Q: An aspartate, one of several in an acidic loop, stands out in this site on a multi-ubiquitin domain-containing protein from Mycolicibacterium sphagni. A helical minibinder lies across it.

The target sequence is: MHFFTSASITIFLDSKPYRVAAGTVSEDQLRSLPKPPIGEDFVLFHDIQDALDRRLAPGEIIEVHDGDRFISVREHRHHEVTIVINAAQHIVPAGLISFESLAALAFPVPPGPNPEYTVSYRNGDPRHPEGTLVEGQSVKVREGMIFNVTGTDKS

The starting binder is: MLEEKKREFKEEIREELREYKEEVRELLQEIRDSDDAEELYVQFQFRQGILLTIANNVIDSLTPQQFKLRIREVNVILREIREKIREARRRARR

The predicted pose of the binder on its target:
């Protein structure tokens, strides 16, 4: 009886419960819990409340606790691109990026008590290779697109 | 007062993200076999990362004016998450 209660816990993978041994599990063991096993084209994440989900590395050993959540997502590379914001590289989703997201990425802490942002870009879409964004606007990103975000204090 | 408003807004961000994450979890299973699943997840995770950085690392150090501006930005990004979820649901229904 005491072996039973100390030997196993419940975790969730893709919202389904599984019983596993208390302590650690490998990423391979997680993939083998469902029937059929999770295929190579899926990536597993540790689904952490109030934090970013953490991508699991192949073969990684994970300390698990009762109620831990994991998810699997099929991965294709074409959903993300690398852009430059103020000379720093960022990996962002393909599609539209907003003025507000660019400002938050460029200045996690605003650059003064009354910040005013300007956003410009180059190496953009061939129809509009350079331009500016204002509040509420978005632009489609492409690989290697370069953003300059300035934050001035207009106090 | 400012510190109380900051604490309330941080928790509001976290609560909204928890609610959206639950919706995303459900929708990911519904559309698991579609390219739309990865699209939704990537779009959600990007915005969640920005918002959690703001809630966990930034708000406490803000002046009143900085806080007011950041509230507007957060609300835009939260709305973007909602729109991505709605878009994915529409595509799932065809």
């Amino acid at each position: 009886m005491h072996f039973f209660t100390s030997a196993s816990i419940t975790i969730f993978l893709d919202s389904k419960p599984y019983r596993v041994a208390a302590g650690t599990v490998s990423e391979d063991q997680l993939r083998s819990l469902p029937k059929p096993p999770i295929g190579e084209d899926f990536v597993l994440f540790h689904d952490i409340q109030d934090a970013l989900d953490r991508r699991l590395a192949p073969g990684e050993i994970i300390e698990v606790h009762d109620g831990d959540r994991f998810i699997s997502v099929r991965e294709h590379r074409h959903h993300e691109v690398t852009i430059v914001i103020n000379a720093a590289q960022h990996i962002v989703p393909a599609g539209l990026i907003s003025f507000e997201s660019l400002a938050a990425l460029a200045f996690p802490v605003p650059p003064g008590p009354n910040p005013e942002y300007t956003v410009s870009y180059r190496n953009g879409d061939p129809r509009h290779p350079e331009g500016t964004l204002v509040e509420g606007q978005s632009v489609k990103v492409r690989e290697g697109m370069i953003f300059n975000v300035t934050g001035t204090d207009k106090s | 007062m400012l510190e109380e408003k900051k604490r309330e807004f941080k928790e509001e961000i976290r609560e909204e993200l928890r609610e959206y994450k639950e919706e995303v979890r459900e929708l990911l299973q519904e559309i698991r076999d579609s390219d739309d699943a990865e699209e939704l997840y990537v779009q959600f995770q990007f915005r969640q990362g920005i918002l959690l950085t703001i809630a966990n690392n930034v708000i406490d150090s803000l002046t009143p004016q900085q806080f007011k501006l950041r509230i507007r930005e957060v609300n835009v990004i939260l709305r973007e998450i909602r729109e991505k979820i709605r878009e994915a649901r529409r595509r799932a229904r065809r």

What kind of evidence describes this pair?

A: Every structure and outcome here is a computational prediction, and no binding is measured. That aspartate is the target's Asp53, near Asp47 and Asp50. Each mutant is compared with the parent sequence, meaning the best design so far.

Q: Binder Arg25 forms a salt bridge with target Asp47, and binder Phe46 rests against target Val92, Pro93 and Leu105. What do Arg25→Asp and Phe46→Leu do together?

A: The mutant is computed to be strongly unfavorable. Asp25 puts a negative charge beside Asp47, and Leu46 reaches only Pro93. Repulsion and lost hydrophobic packing could both contribute.

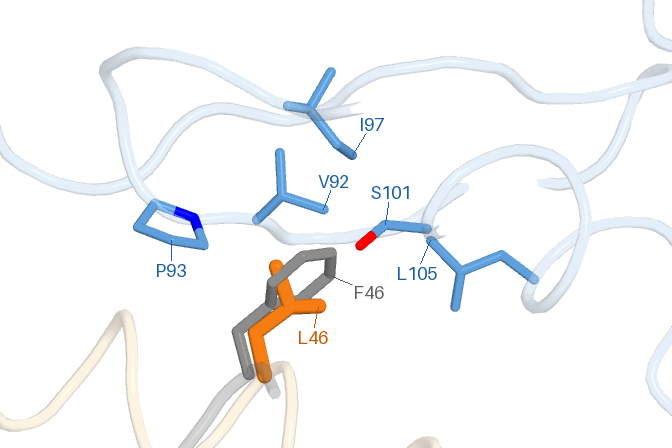
Phe46→Leu near target Val92, Pro93 and Leu105, with the old side chain gray, the new one orange and target residues blue. Here and below, any dashes link polar atoms that lie close in one sampled model; the description keeps to bonds found in a majority of the models.

Q: Binder Glu38 lies against target Val73, Glu75, His76 and His79, and binder Leu69 against Pro115 and Tyr117. What about Glu38→Gln with Leu69→Lys?

A: This pair is computed to be unfavorable. Both positions keep their partners, and Lys69 adds a salt bridge to target Glu135, so the contacts offer no clear explanation.

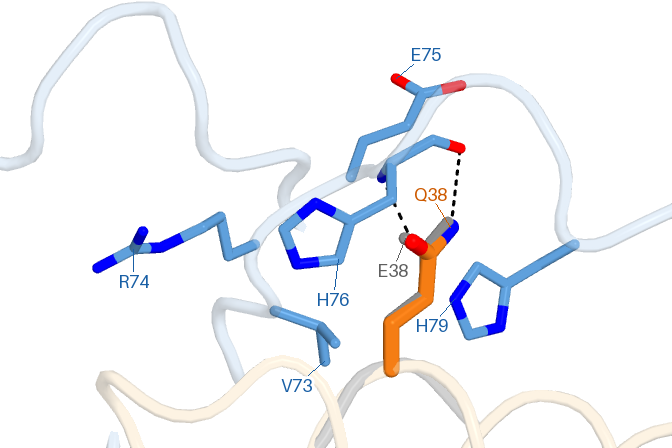
Glu38→Gln beside target Val73, Glu75, His76 and His79.

Q: Glu38 also hydrogen-bonds to the target's His76 backbone, while Phe46 reaches Leu105. How do Glu38→Asn and Phe46→Met fare?

A: They are computed to be unfavorable. Asn38 bonds to the Arg74 backbone instead and loses Val73, Glu75 and His79, while Met46 loses Leu105. Thinner packing at either position may be responsible.

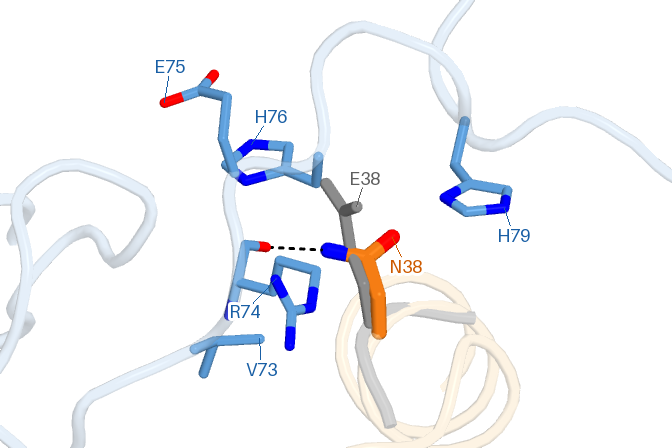
Glu38→Asn near target Arg74 and His76.

Q: Binder Tyr41, in the second helix, touches target Phe45, Ile71, Val73 and Asp53, hydrogen-bonding to the last. What happens with Tyr41→His?

A: The substitution is computed to be favorable and joins the parent sequence. His41 keeps the hydrophobic neighbors and the hydrogen bond, and binder Gln45 gains a bond to the Asp53 backbone. A smaller polar ring may fit better where a greasy patch meets an acid.

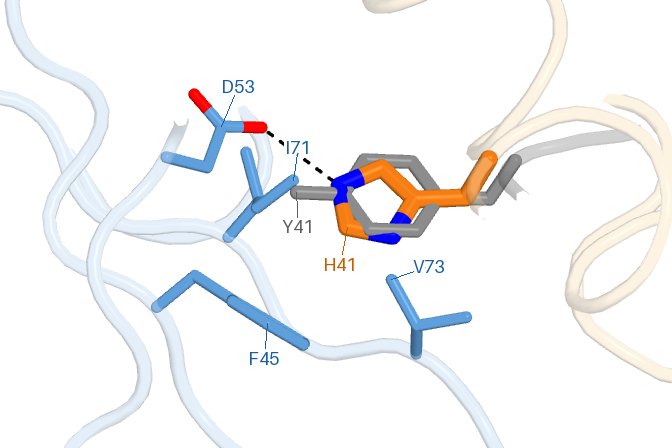
Tyr41→His among target Phe45, Asp53, Ile71 and Val73.

Q: Binder Phe46 now touches target Ile97 as well, and binder Glu73 only grazes Ala103, Ala104 and Tyr117. What of Phe46→Trp plus Glu73→Ala?

A: The combination is computed to be unfavorable. Trp46 adds target Ser101, which binder Ile50 loses, and Ala73 makes no lasting contact. The larger ring may displace its neighbor, though its effect is not isolated.

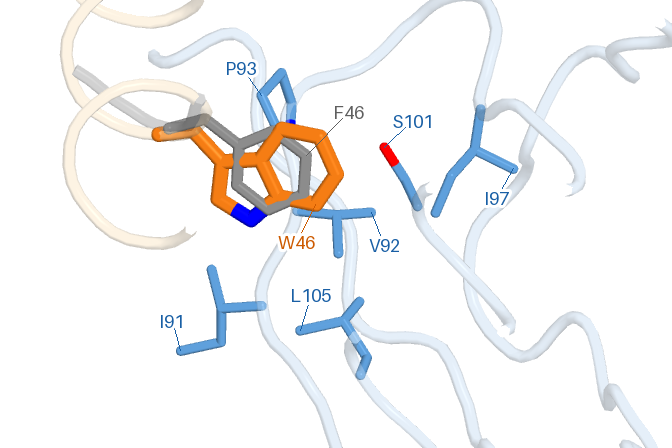
Phe46→Trp near target Val92, Pro93, Ile97, Ser101 and Leu105.

Q: In this parent, Glu38 sits against the similarly charged target Glu75, and binder Gln66 hydrogen-bonds to the Pro110 backbone. How do Glu38→His and Gln66→Leu compare?

A: Together they are computed to be unfavorable. His38 touches Val73, Glu75, His76 and His79, and Leu66 spreads over Pro110, Gly112, Pro113 and Pro115. Leucine's side chain cannot hydrogen-bond, which may outweigh the broader contact.

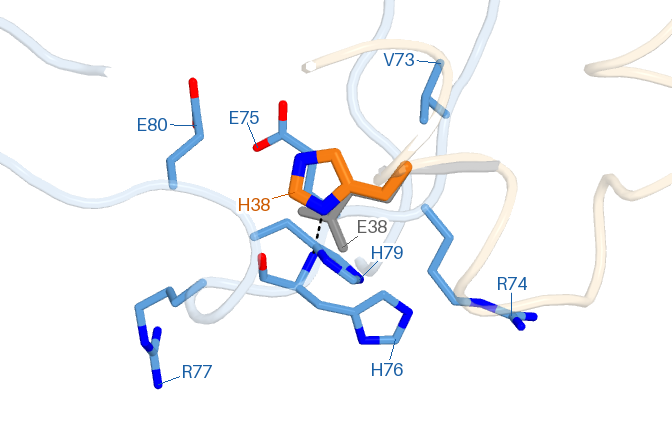
Glu38→His beside target Val73, Glu75, His76 and His79.

Q: Binder Lys21 pairs with target Asp47 and Asp53. Arg32, in a binder loop, pairs with Asp14, bonds to Ser72 and leans on Phe42. What follows from Lys21→Arg and Arg32→Pro?

A: The change is computed to be highly unfavorable. Arg21 preserves the lysine's interactions, whereas Pro32 holds none of the arginine's. Proline, which also constrains the backbone, is the likelier cause, though neither substitution appears alone.

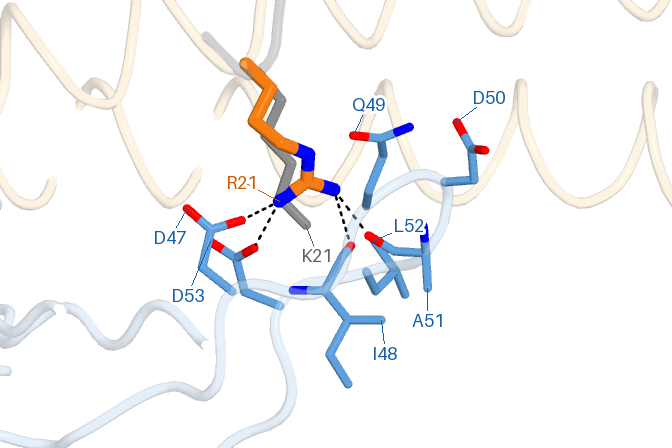
Lys21→Arg at the target loop from Asp47 to Asp53.

Q: Binder Gln48 touches target Leu52, and Glu73 still skims Ala103, Ala104 and Tyr117. What about Gln48→Met with Glu73→Ile?

A: This mutant is computed to be favorable, so both substitutions enter the parent sequence alongside His41. Met48 covers Ala51 and Leu52, and Ile73 rests against Glu100. Methionine plausibly suits those nonpolar residues, and isoleucine offers packing without a negative charge near Glu100, but the credit cannot be divided.

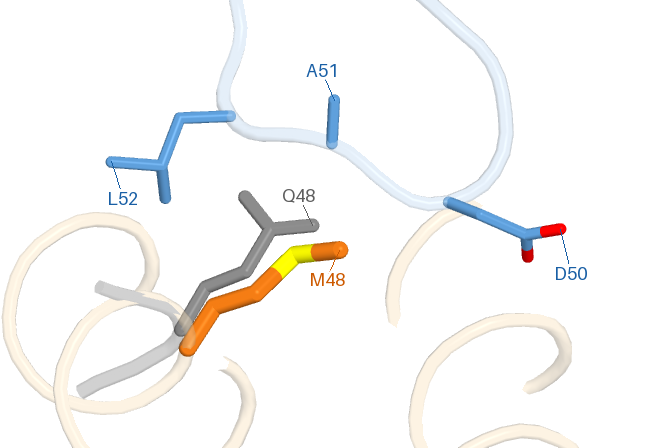
Gln48→Met beside target Ala51 and Leu52.

Q: Binder Gln45 lies against target Leu52 and Asp53 and bonds to the Asp53 backbone. How does Gln45→Arg do?

A: On its own, it is computed to be unfavorable. Arg45 keeps the backbone bond but gives up the packing and forms no salt bridge. Fit seems to matter more here than an opposite charge.

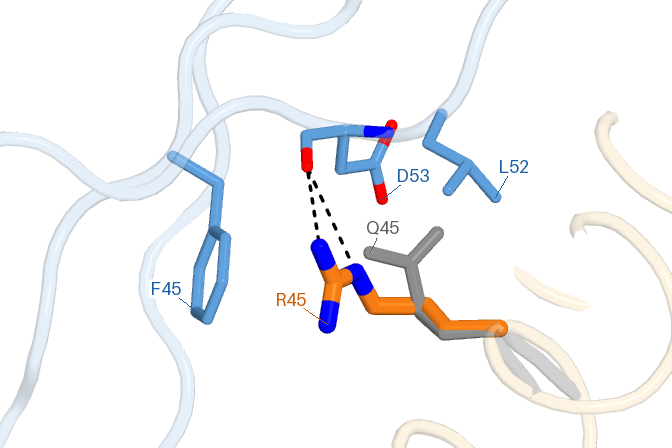
Gln45→Arg near target Phe45, Leu52 and Asp53.

Q: With binder Gln45 against Leu52 and Asp53, and Ile73 against Glu100, what if Gln45→Arg comes with Ile73→Trp?

A: The pair is computed to be about neutral and is not kept. Trp73 extends from Glu100 to Ala103, Ala104 and Tyr117, and Arg45 now touches target Phe45. Since arginine alone is predicted to hurt, the tryptophan may be compensating.

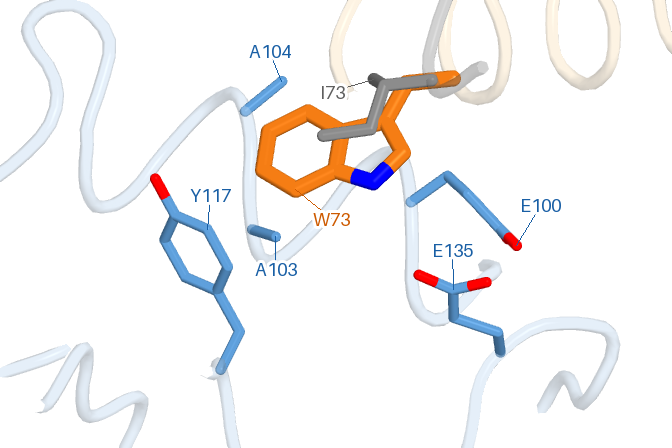
Ile73→Trp near target Glu100, Ala103, Ala104 and Tyr117.

Q: Arg72, in the binder's third helix, forms a salt bridge with target Glu135. What does Arg72→Gly do?

A: Its computed effect is negligible, and the parent stays. Gly72 has no persistent target contact, so the bridge apparently contributes little, perhaps because water competes for both charges.

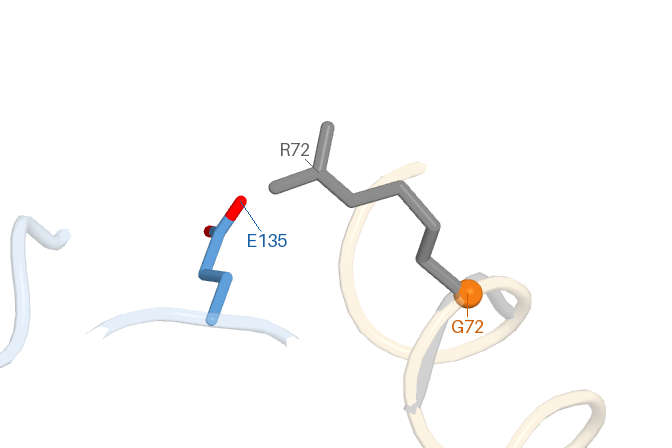
Arg72→Gly opposite target Glu135.

Q: Binder Glu39 just brushes target His79, as binder Gly49 does Leu52. What about Glu39→Gly and Gly49→Phe?

A: That mutant is computed to be unfavorable. Phe49 settles against Leu52 and Gly39 stays marginal, while binder Asp33 and Asp35 lose their bonds to target Arg74 and His76. The new bulk may shift the helix, or glycine may loosen its beginning.

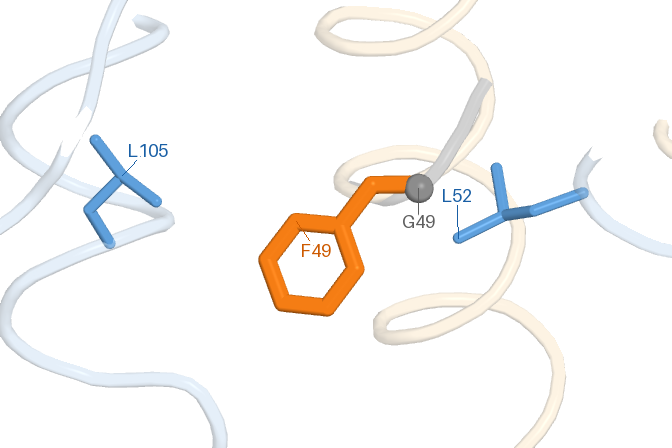
Gly49→Phe near target Leu52 and Leu105.

Q: Asp33, in a binder loop, makes a salt bridge with target Arg74. How does Asp33→Asn fare?

A: It is computed to be neutral and is left out. Asn33 hydrogen-bonds to Arg74, suggesting that a polar partner suffices without the charge.

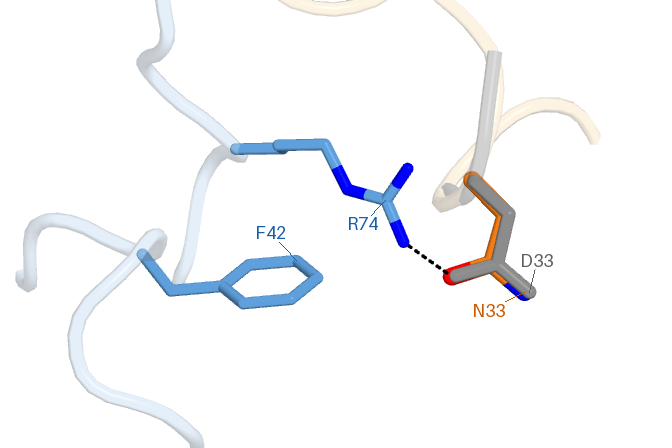
Asp33→Asn near target Phe42 and Arg74.

Q: Besides pairing with Asp47 and Asp53, binder Lys21 bonds to the target backbone at Ile48 and Ala51. What happens with Lys21→Val?

A: This substitution is computed to be severely unfavorable, and the binder no longer has a reliably predicted placement. New contacts therefore cannot be read. Valine is short and uncharged, so it presumably cannot replace a lysine that anchors the acidic loop.

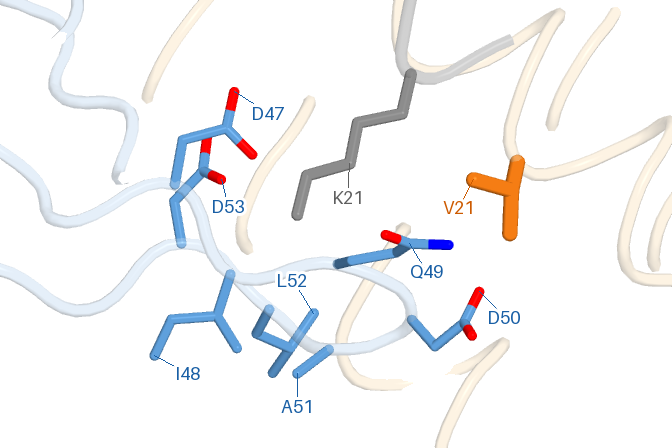
Lys21→Val, laid onto the parent's pose, at the target loop from Asp47 to Asp53.

Q: Binder Ile54 makes only glancing contact with target Ala104. What about Ile54→Leu?

A: The computed result is essentially unchanged, so isoleucine stays. Leu54 grazes Ala104 and Pro108, probably too lightly for its shape to matter.

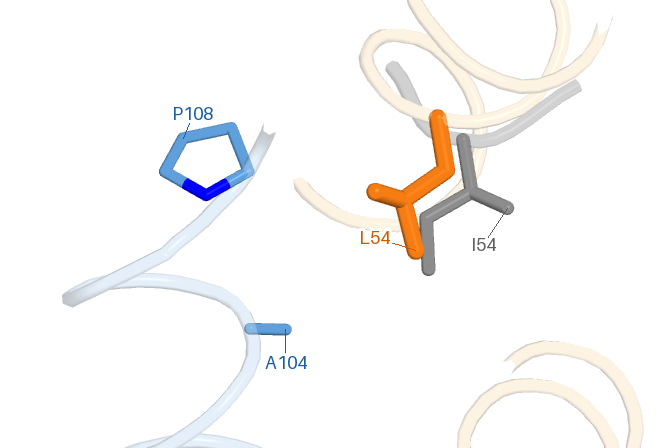
Ile54→Leu near target Ala104 and Pro108.

Q: Which design comes out best overall?

A: The one carrying Tyr41→His, Gln48→Met and Glu73→Ile. It is computed to be far more favorable than the start, with a confidently predicted interface.

Its sequence is: MLEEKKREFKEEIREELREYKEEVRELLQEIRDSDDAEELHVQFQFRMGILLTIANNVIDSLTPQQFKLRIRIVNVILREIREKIREARRRARR

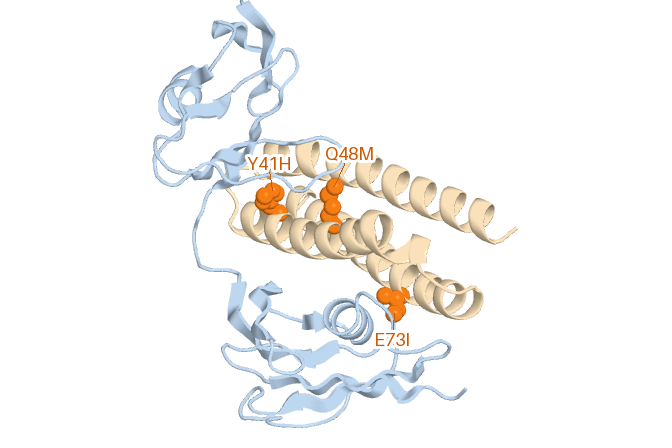
The final complex, with the target pale blue, the binder pale orange and side chains that differ from the start as orange spheres.

Q: What does this target want from a binder?

A: The predictions favor a long, positive side chain at binder position 21, reaching target Asp47 and Asp53. They also support keeping Arg25 by Asp47 and Arg32 by Asp14, although those change only in paired mutants. Near Asp53, they prefer histidine to tyrosine at 41 and glutamine to arginine at 45.

For packing, they favor Met48 over target Ala51 and Leu52 together with Ile73 against Glu100. Phe46 remains the choice for Val92, Pro93 and Leu105, and Glu38 remains by His76, though every alternative at either position comes with another substitution. Binder positions 33, 54 and 72 appear tolerant.

The predictions argue against a short nonpolar residue at 21 and, less directly, against an acid at 25 or proline at 32. Added contact alone is a poor guide, since several mutants gain it and are still computed to be unfavorable.